User: A glutamate sits beside a hydrophobic patch on the strands of KaiB, a circadian clock protein, here from Pseudomonadota. I have a nanobody design facing that site.

Target sequence: MTSDAAVPIPDPGRYKLCLFVTGSTPRSARAIENMQKICDENLHGRYDLEIIDVYENPEATRDLQIIATPTLVKILPEPLRRIIGDLSDKERVLAGLNLAPVGAAHNRSK

Starting nanobody: QVQLQESGGGLVQPGGSLRLSCAASGTFFGLIYMGWYRQAPGKERELVASISNSGRTSYAESVEGRFTISRDNVKNTLYLQMNSLKPEDTAMYYCRDLLSGSWGQGTQVTVSS

Folding the sequences together gives this model.
């Protein structure tokens, strides 16, 4: 992912996101693809997305009470939010993550 | 829960260097996003640097090029290398696990002649 250092936005800064998946399955692949598209189209490079395979990180799922995968967690901006599922419904994902807060503005000429 | 303990603060002259450490312990480990925050007197706590478990870093503009965040997964330790220190860097520095929201107790950094 590209750095977003060239166009500072006077809103809450970079999103810190975590997508929990189980192994290299078609469901995991769809969730990753769906989330990547949503981030690219709506956050304009101002995000970090970590993909966490629960087979490789079982303590994180236990301690974070991840009961289903795929699950997306927005860590920053606060508050922490969770979306369960393969993230195929873009409008539901954006609404659940509050990724377009009231008063947000686009600073680009496009 | 994760417990965080900072060390390495102290008094240093302008232009000097310090290395802060944050030891993580407890029943949770999966420190997906870790960060260093600082709070100068009379100011709000601000994020200075962050690092993900895959090694992606980000920095506040005021410290970019002078500070380096890193982590040692064998020791479960987060580091902040602070070079070219300025009086404006004087603050209490806090380690944070961003996912759990847990804070360390803080370590004081004072930059003065």
């Amino acid at each position: 992912m590209t750095s977003d250092a060239a166009v500072p936005i006077p809103d809450p800064g970079r999103y810190k996101l975590c997508l929990f998946v189980t192994g290299s399955t078609p469901r995991s692949a769809r969730a990753i693809e769906n989330m990547q598209k949503i981030c690219d189209e709506n956050l304009h490079g101002r995000y970090d997305l970590e993909i966490i395979d629960v087979y490789e990180n079982p303590e994180a799922t236990r301690d974070l009470q991840i009961i289903a995968t795929p699950t997306l967690v927005k860590i920053l901006p606060e508050p922490l939010r969770r979306i369960i599922g393969d993230l195929s419904d873009k409008e539901r994902v954006l609404a659940g993550l509050n990724l377009a807060p009231v008063g947000a503005a686009h600073n680009r000429s496009k | 829960q994760v417990q965080l303990q900072e060390s390495g603060g102290g008094l240093v002259q302008p232009g000097g260097s310090l290395r802060l450490s944050c030891a993580a312990s407890g029943t949770f480990f999966g420190l997906i996003y870790m960060g260093w925050y600082r709070q100068a007197p009379g100011k709000e706590r601000e994020l200075v640097a962050s690092i993900s478990n895959s090694g992606r870093t980000s920095y506040a503009e005021s410290v970019e090029g002078r500070f380096t965040i890193s982590r040692d997964n064998v020791k479960n330790t987060l580091y902040l290398q602070m070079n070219s220190l300025k009086p404006e860097d004087t603050a209490m520095y806090y380690c944070r696990d961003l996912l759990s929201g847990s804070w360390g107790q803080g370590t004081q950094v004072t930059v003065s002649s």

Expert: That is the target's E50, numbering each chain sequentially rather than by an antibody scheme. Every structure and outcome here is computed, with no affinity measurement behind it. Each step changes the nanobody and is compared with the reference, the best design so far.

User: In CDR2, S52 packs against the target's E50 and hydrogen-bonds to it. Could S52D cost the binder some of its grip?

Expert: Yes, the predicted grip loosens sharply, and no reliable pose emerges. Aspartate probably replaces a hydrogen-bond donor with a charge that repels the glutamate.

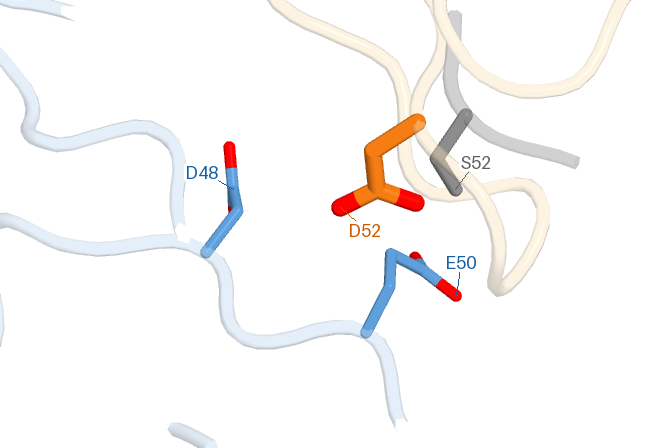
S52D beside the target's D48 and E50, with the old side chain gray, the new one orange and target residues blue. Only one of the repeated predictions is pictured each time, with dashes for its possible hydrogen bonds; only those that persist from model to model count as bonds in the text.

User: In CDR1, T27 grazes the target's R62 and D63, while I32 rests on its C18, E50 and I52. Can T27H with I32L be regarded as beneficial?

Expert: No, the pair is predicted to be detrimental and leaves the placement uncertain. Leucine branches differently from isoleucine and may fit less well, but either substitution could be responsible.

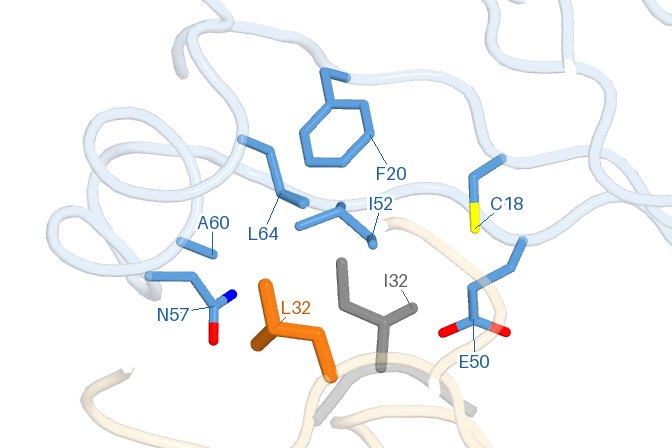
I32L near the target's C18, F20, E50 and I52.

User: Back at the serine bonded to the target's E50, does S52H improve binding, or is it a liability?

Expert: It's a predicted liability, with no dependable pose. Histidine can donate a hydrogen bond, so the trouble may be fitting a ring where a small hydroxyl sits.

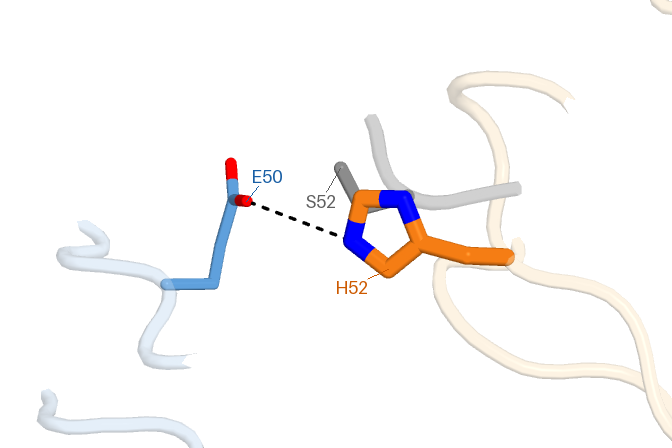
S52H next to the target's E50.

User: Could I32M alone, at the contact with the target's C18, E50 and I52, weaken the hold?

Expert: Yes, the modelled hold weakens, and the binding geometry is unresolved. Methionine is also hydrophobic, which suggests that isoleucine's compact, branched shape matters.

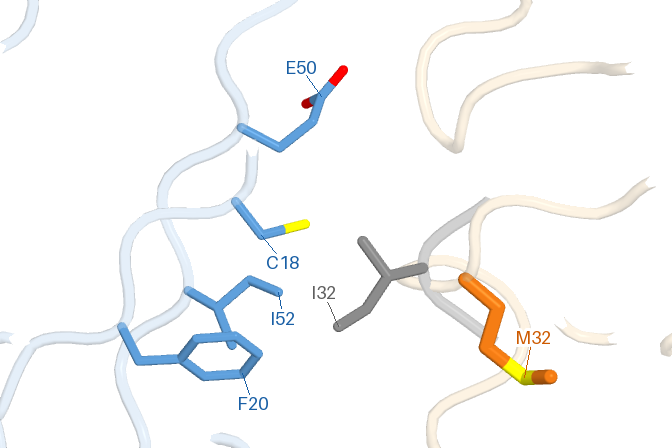
I32M among the target's C18, F20, E50 and I52.

User: Would T27D with I32N benefit engagement, replacing both the light touch on the target's R62 and D63 and the isoleucine packing?

Expert: No, it is computed to be highly detrimental, without a credible pose. Asparagine may suit the hydrophobic patch poorly, and aspartate may repel the target's D63. Their effects can't be separated.

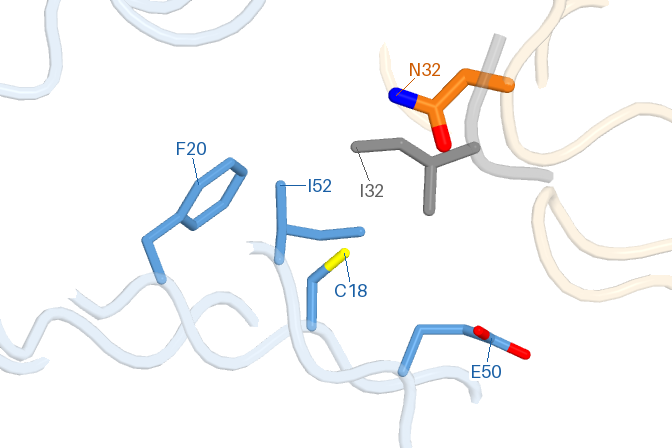
I32N facing the target's C18, F20, E50 and I52.

User: In the binder's CDR2, S50 brushes the target's K16, and R56 hydrogen-bonds to the backbone of its L49. Is S50Y with R56F an improvement or a liability?

Expert: A severe liability in the prediction, which settles on no clear pose. Phenylalanine cannot make arginine's hydrogen bond, and tyrosine may crowd the lysine, though neither is tested alone.

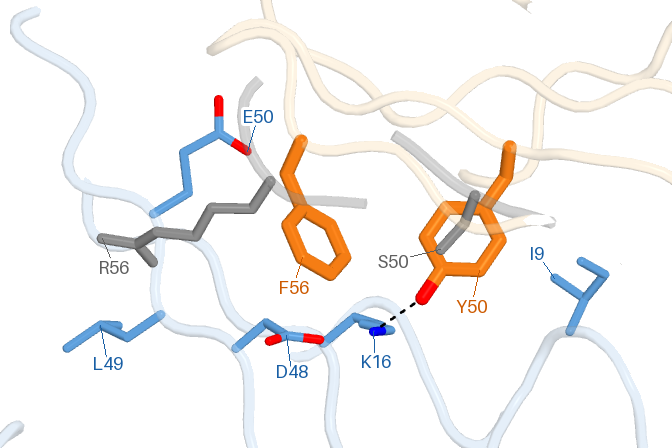
R56F and S50Y near the target's K16, D48, L49 and E50.

User: Y33 in CDR1 lies against the target's K16, E50 and I75 and hydrogen-bonds to its D48 backbone. Could Y33R cost some grip when paired with T27P, at the threonine grazing the target's R62 and D63?

Expert: No, the predicted grip stays about as before, though the pose is different. P27 makes no lasting contact, while R33 forms a salt bridge with the target's E50 and a hydrogen bond to its N57. These may compensate for the tyrosine's contacts. The starting design remains the reference.

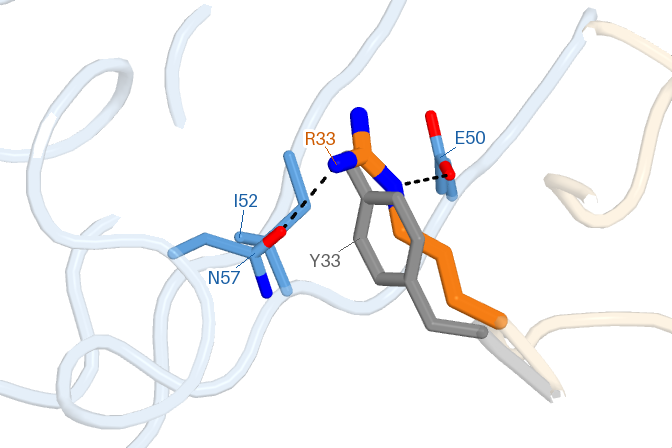
Y33R with the target's E50, I52 and N57.

User: S58 in CDR2 hydrogen-bonds to the target's K16. Can S58D be considered beneficial?

Expert: Yes, it is predicted to be beneficial and becomes the reference. D58 forms salt bridges with the target's R14 and K16, and the binder's Y33 gains packing on the target's L17. The attraction apparently outweighs two like-charge approaches: D58 to the target's D48, and the binder's R56 to the target's R14.

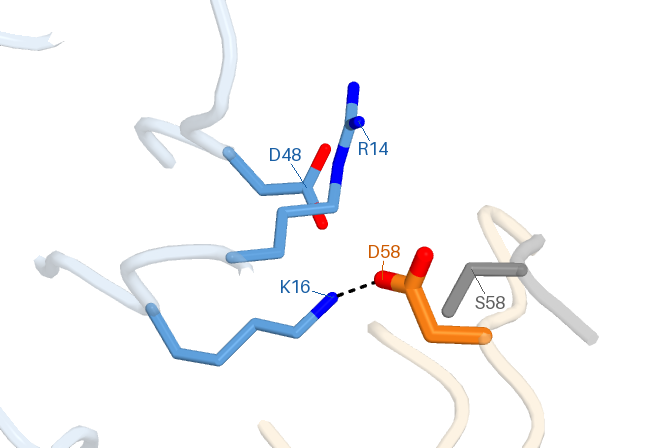
S58D beside the target's R14, K16 and D48.

User: In this reference, F28 in CDR1 only skims the target's helical E59 and D63. Does F28S help or hurt?

Expert: It hurts modelled binding. Serine skims the same residues, and the binder's L98 gains contact with the target's I75, so the contacts don't explain the decline.

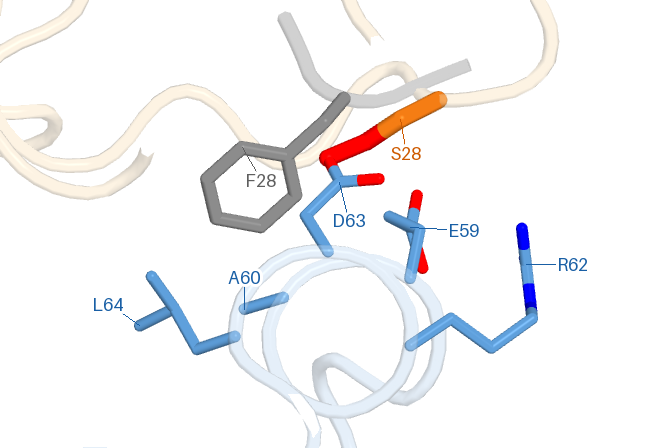
F28S near the target's E59 and D63.

User: Could S52Q, again at the hydrogen bond to the target's E50, loosen the grip?

Expert: Yes, the computed grip loosens greatly, and no trustworthy pose remains. Aspartate, histidine and glutamine are all larger than serine, so this position seems to need a very small donor.

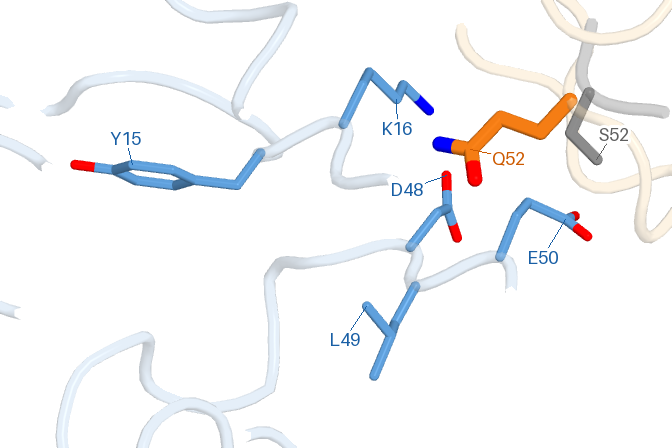
S52Q near the target's K16, D48 and E50.

User: Is F28A beneficial at that faint contact with the target's E59 and D63?

Expert: No, it is expected to be detrimental. Alanine packs on the target's E59, and the binder's Y37 and L98 gain contacts with the target's E78 and I75, respectively. However, the binder's I32 loses the target's E50, and Y33 loses the target's L17. Since serine also fares worse, the phenylalanine may help shape CDR1.

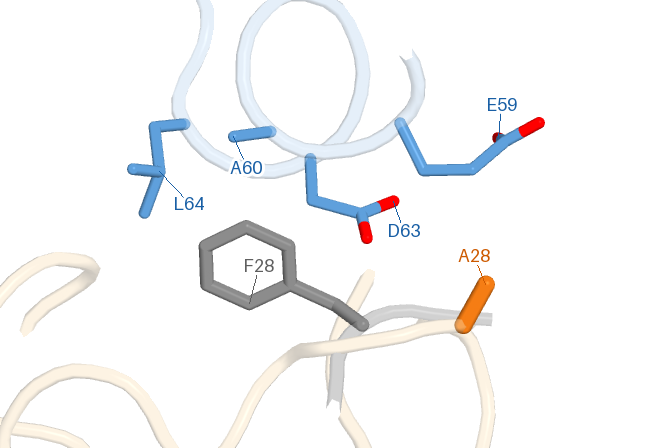
F28A near the target's E59, A60 and D63.

User: Y33 now packs on the target's K16, L17, D48, E50 and I75, with hydrogen bonds to the L17 and D48 backbones. Does Y33R alone improve binding, or is it a liability?

Expert: It's a major predicted liability, with no convincing pose. Arginine probably cannot replace the ring's broad packing in this arrangement. Its earlier neutral result comes with P27, S58 and another pose, so it appears to depend on context.

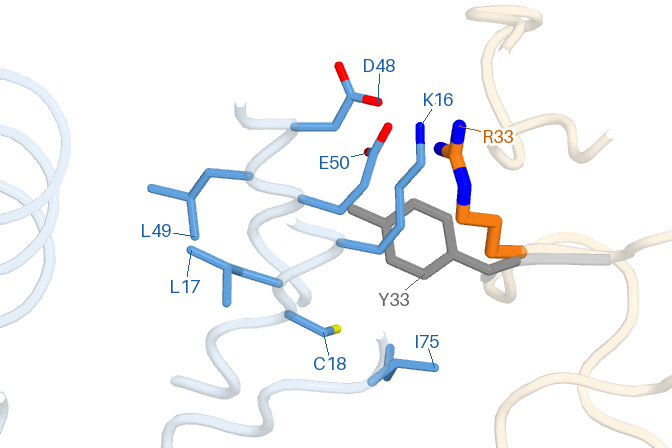
Y33R among the target's K16, L17, D48, E50 and I75.

User: F28 skims the target's E59 and D63, and L98 in CDR3 rests on its L76. Could F28W with L98N cost some grip?

Expert: Yes, a great deal in the prediction, and the placement becomes uncertain. Tryptophan may be too bulky, or asparagine too polar for a leucine partner.

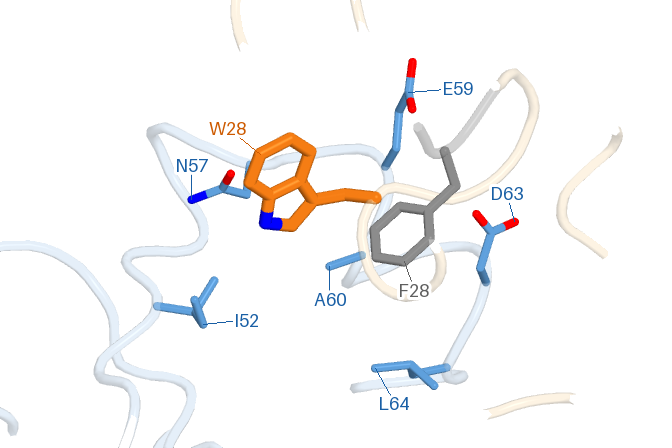
F28W near the target's E59, D63 and L64.

User: L99 in CDR3 nestles against the target's L64, V73 and I75. Would L99M benefit engagement?

Expert: No, it is modelled as detrimental. Methionine keeps the target's L64 and I75 but trades V73 for F20. The binder's Y33 gains the target's C18 but loses its backbone bond to L17, and I32 loses the target's E50 and I52. The longer side chain may unsettle CDR1's packing.

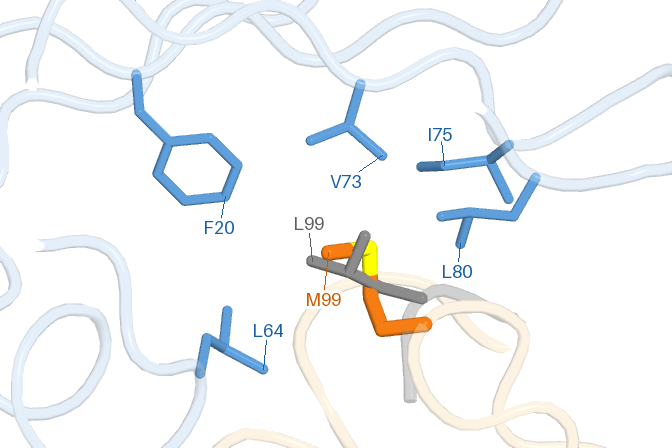
L99M among the target's F20, L64, V73 and I75.

User: Y33 spans the target's strands from K16 to I75, and L98 touches its L76. Is Y33V with L98R an improvement or a liability?

Expert: A large predicted liability, without a reliable pose. Valine lacks the ring's reach, and arginine brings charge to a hydrophobic contact. Either could account for it.

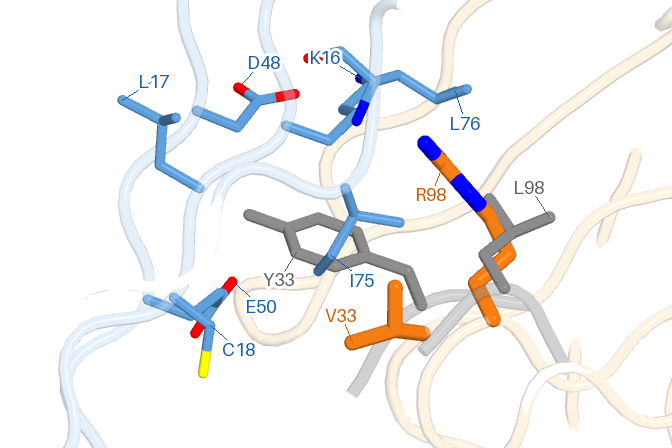
Y33V and L98R near the target's K16, E50, I75 and L76.

User: Along CDR3 from L98 and its contact with the target's L76, G101 has no regular partner. Could L98M with G101E weaken the grip?

Expert: No, the predicted grip tightens, and both substitutions join the reference. M98 packs on the target's I75 as well as L76, while E101 lies against its L80, presumably through the side chain's carbon stem. Broader packing is a plausible cause, but neither substitution can be credited alone.

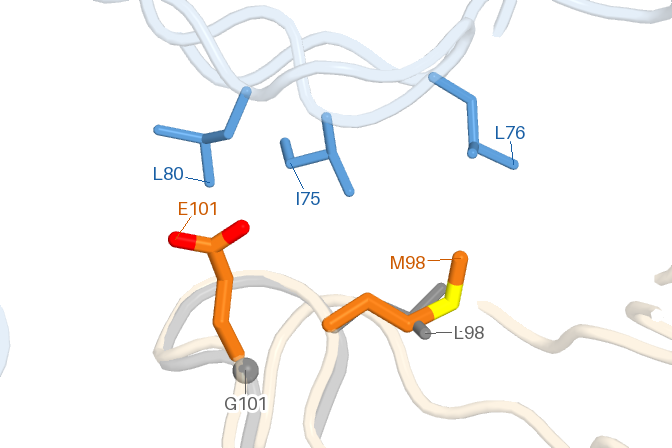
L98M and G101E beside the target's I75, L76 and L80.

User: Here Y33 covers the target's K16, C18, E50 and I75. Can Y33N be regarded as beneficial?

Expert: No, it is predicted to be strongly detrimental, with the pose unresolved. A short amide probably cannot cover the surface that an aromatic ring does.

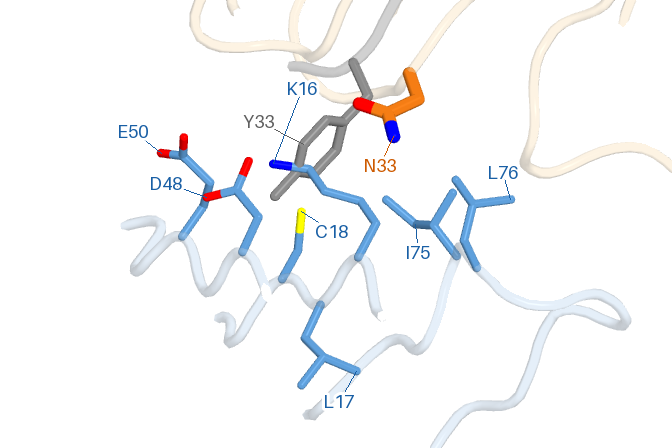
Y33N facing the target's K16, C18, E50 and I75.

User: F29 in CDR1 has no consistent contact with the target. Does F29L improve binding, or is it a liability?

Expert: It improves predicted binding and is carried forward. Leucine just brushes the target's E59, I66 and I67. The binder's N53 and L99 gain backbone hydrogen bonds to the target's E50 and R82, respectively, while I32 loses the target's I52 and L99 loses its L64. The benefit may be indirect, with a smaller side chain letting the loops settle differently.

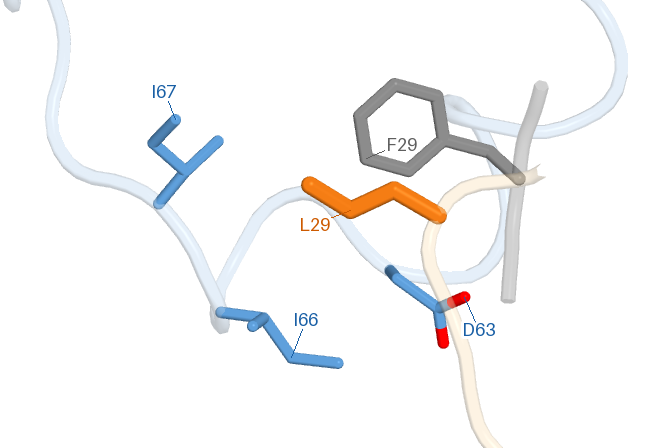
F29L near the target's D63, I66 and I67.

User: I32 now packs on the target's F20. Could I32A cost some grip?

Expert: Yes, the modelled grip loosens, so the reference stands. Alanine makes no lasting contact, the pose shifts, and the binder's L31 meets the target's N57. A methyl group is probably too short to reach the hydrophobic patch.

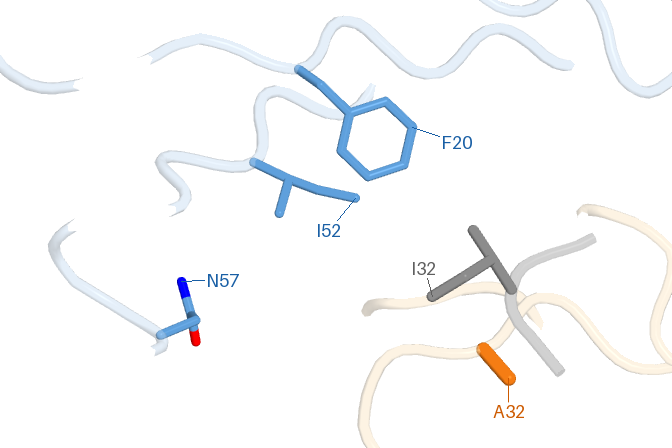
I32A near the target's F20, I52 and N57.

User: Which design comes out best, and what does this target want?

Expert: The best carries F29L, S58D, L98M and G101E. It is predicted to bind far better than the start, with moderate confidence in its interface.

Final nanobody: QVQLQESGGGLVQPGGSLRLSCAASGTFLGLIYMGWYRQAPGKERELVASISNSGRTDYAESVEGRFTISRDNVKNTLYLQMNSLKPEDTAMYYCRDMLSESWGQGTQVTVSS

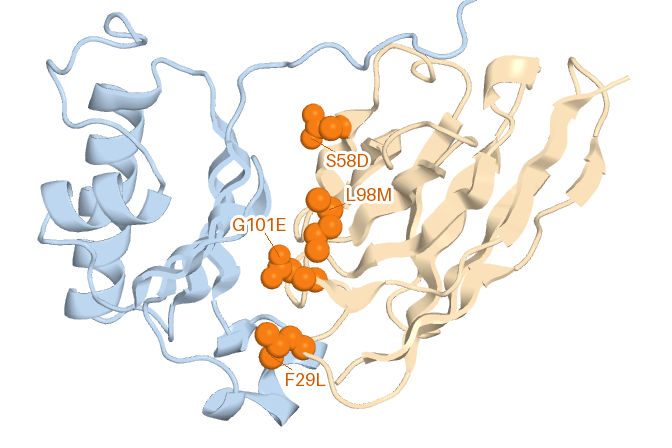
The final complex, with the target pale blue, the binder pale orange and the changed side chains as orange spheres.

The predictions favor hydrophobic packing on the target's strands, bordered by matched polar contacts. The binder's branched I32 meets the target's F20, and its aromatic Y33 covers K16, C18 and I75. In CDR3, M98 rests on the target's I75 and L76, L99 on its F20 and V73, and E101 on its L80.

The target's E50 takes hydrogen bonds from the binder's small S52, along with N53 and S54. The binder's R56 pairs with the target's D48 and E50, D58 with its K16, and R96 with its E78. In CDR1, the predictions prefer phenylalanine at 28 and leucine at 29, despite little direct contact.

They argue against enlarging the binder's S52, shrinking F28, replacing I32 or Y33 in this pose, or swapping L99 for methionine. Polar residues at binder position 98 and aromatics at 50 and 56 also look unfavorable, though that evidence comes only from paired substitutions.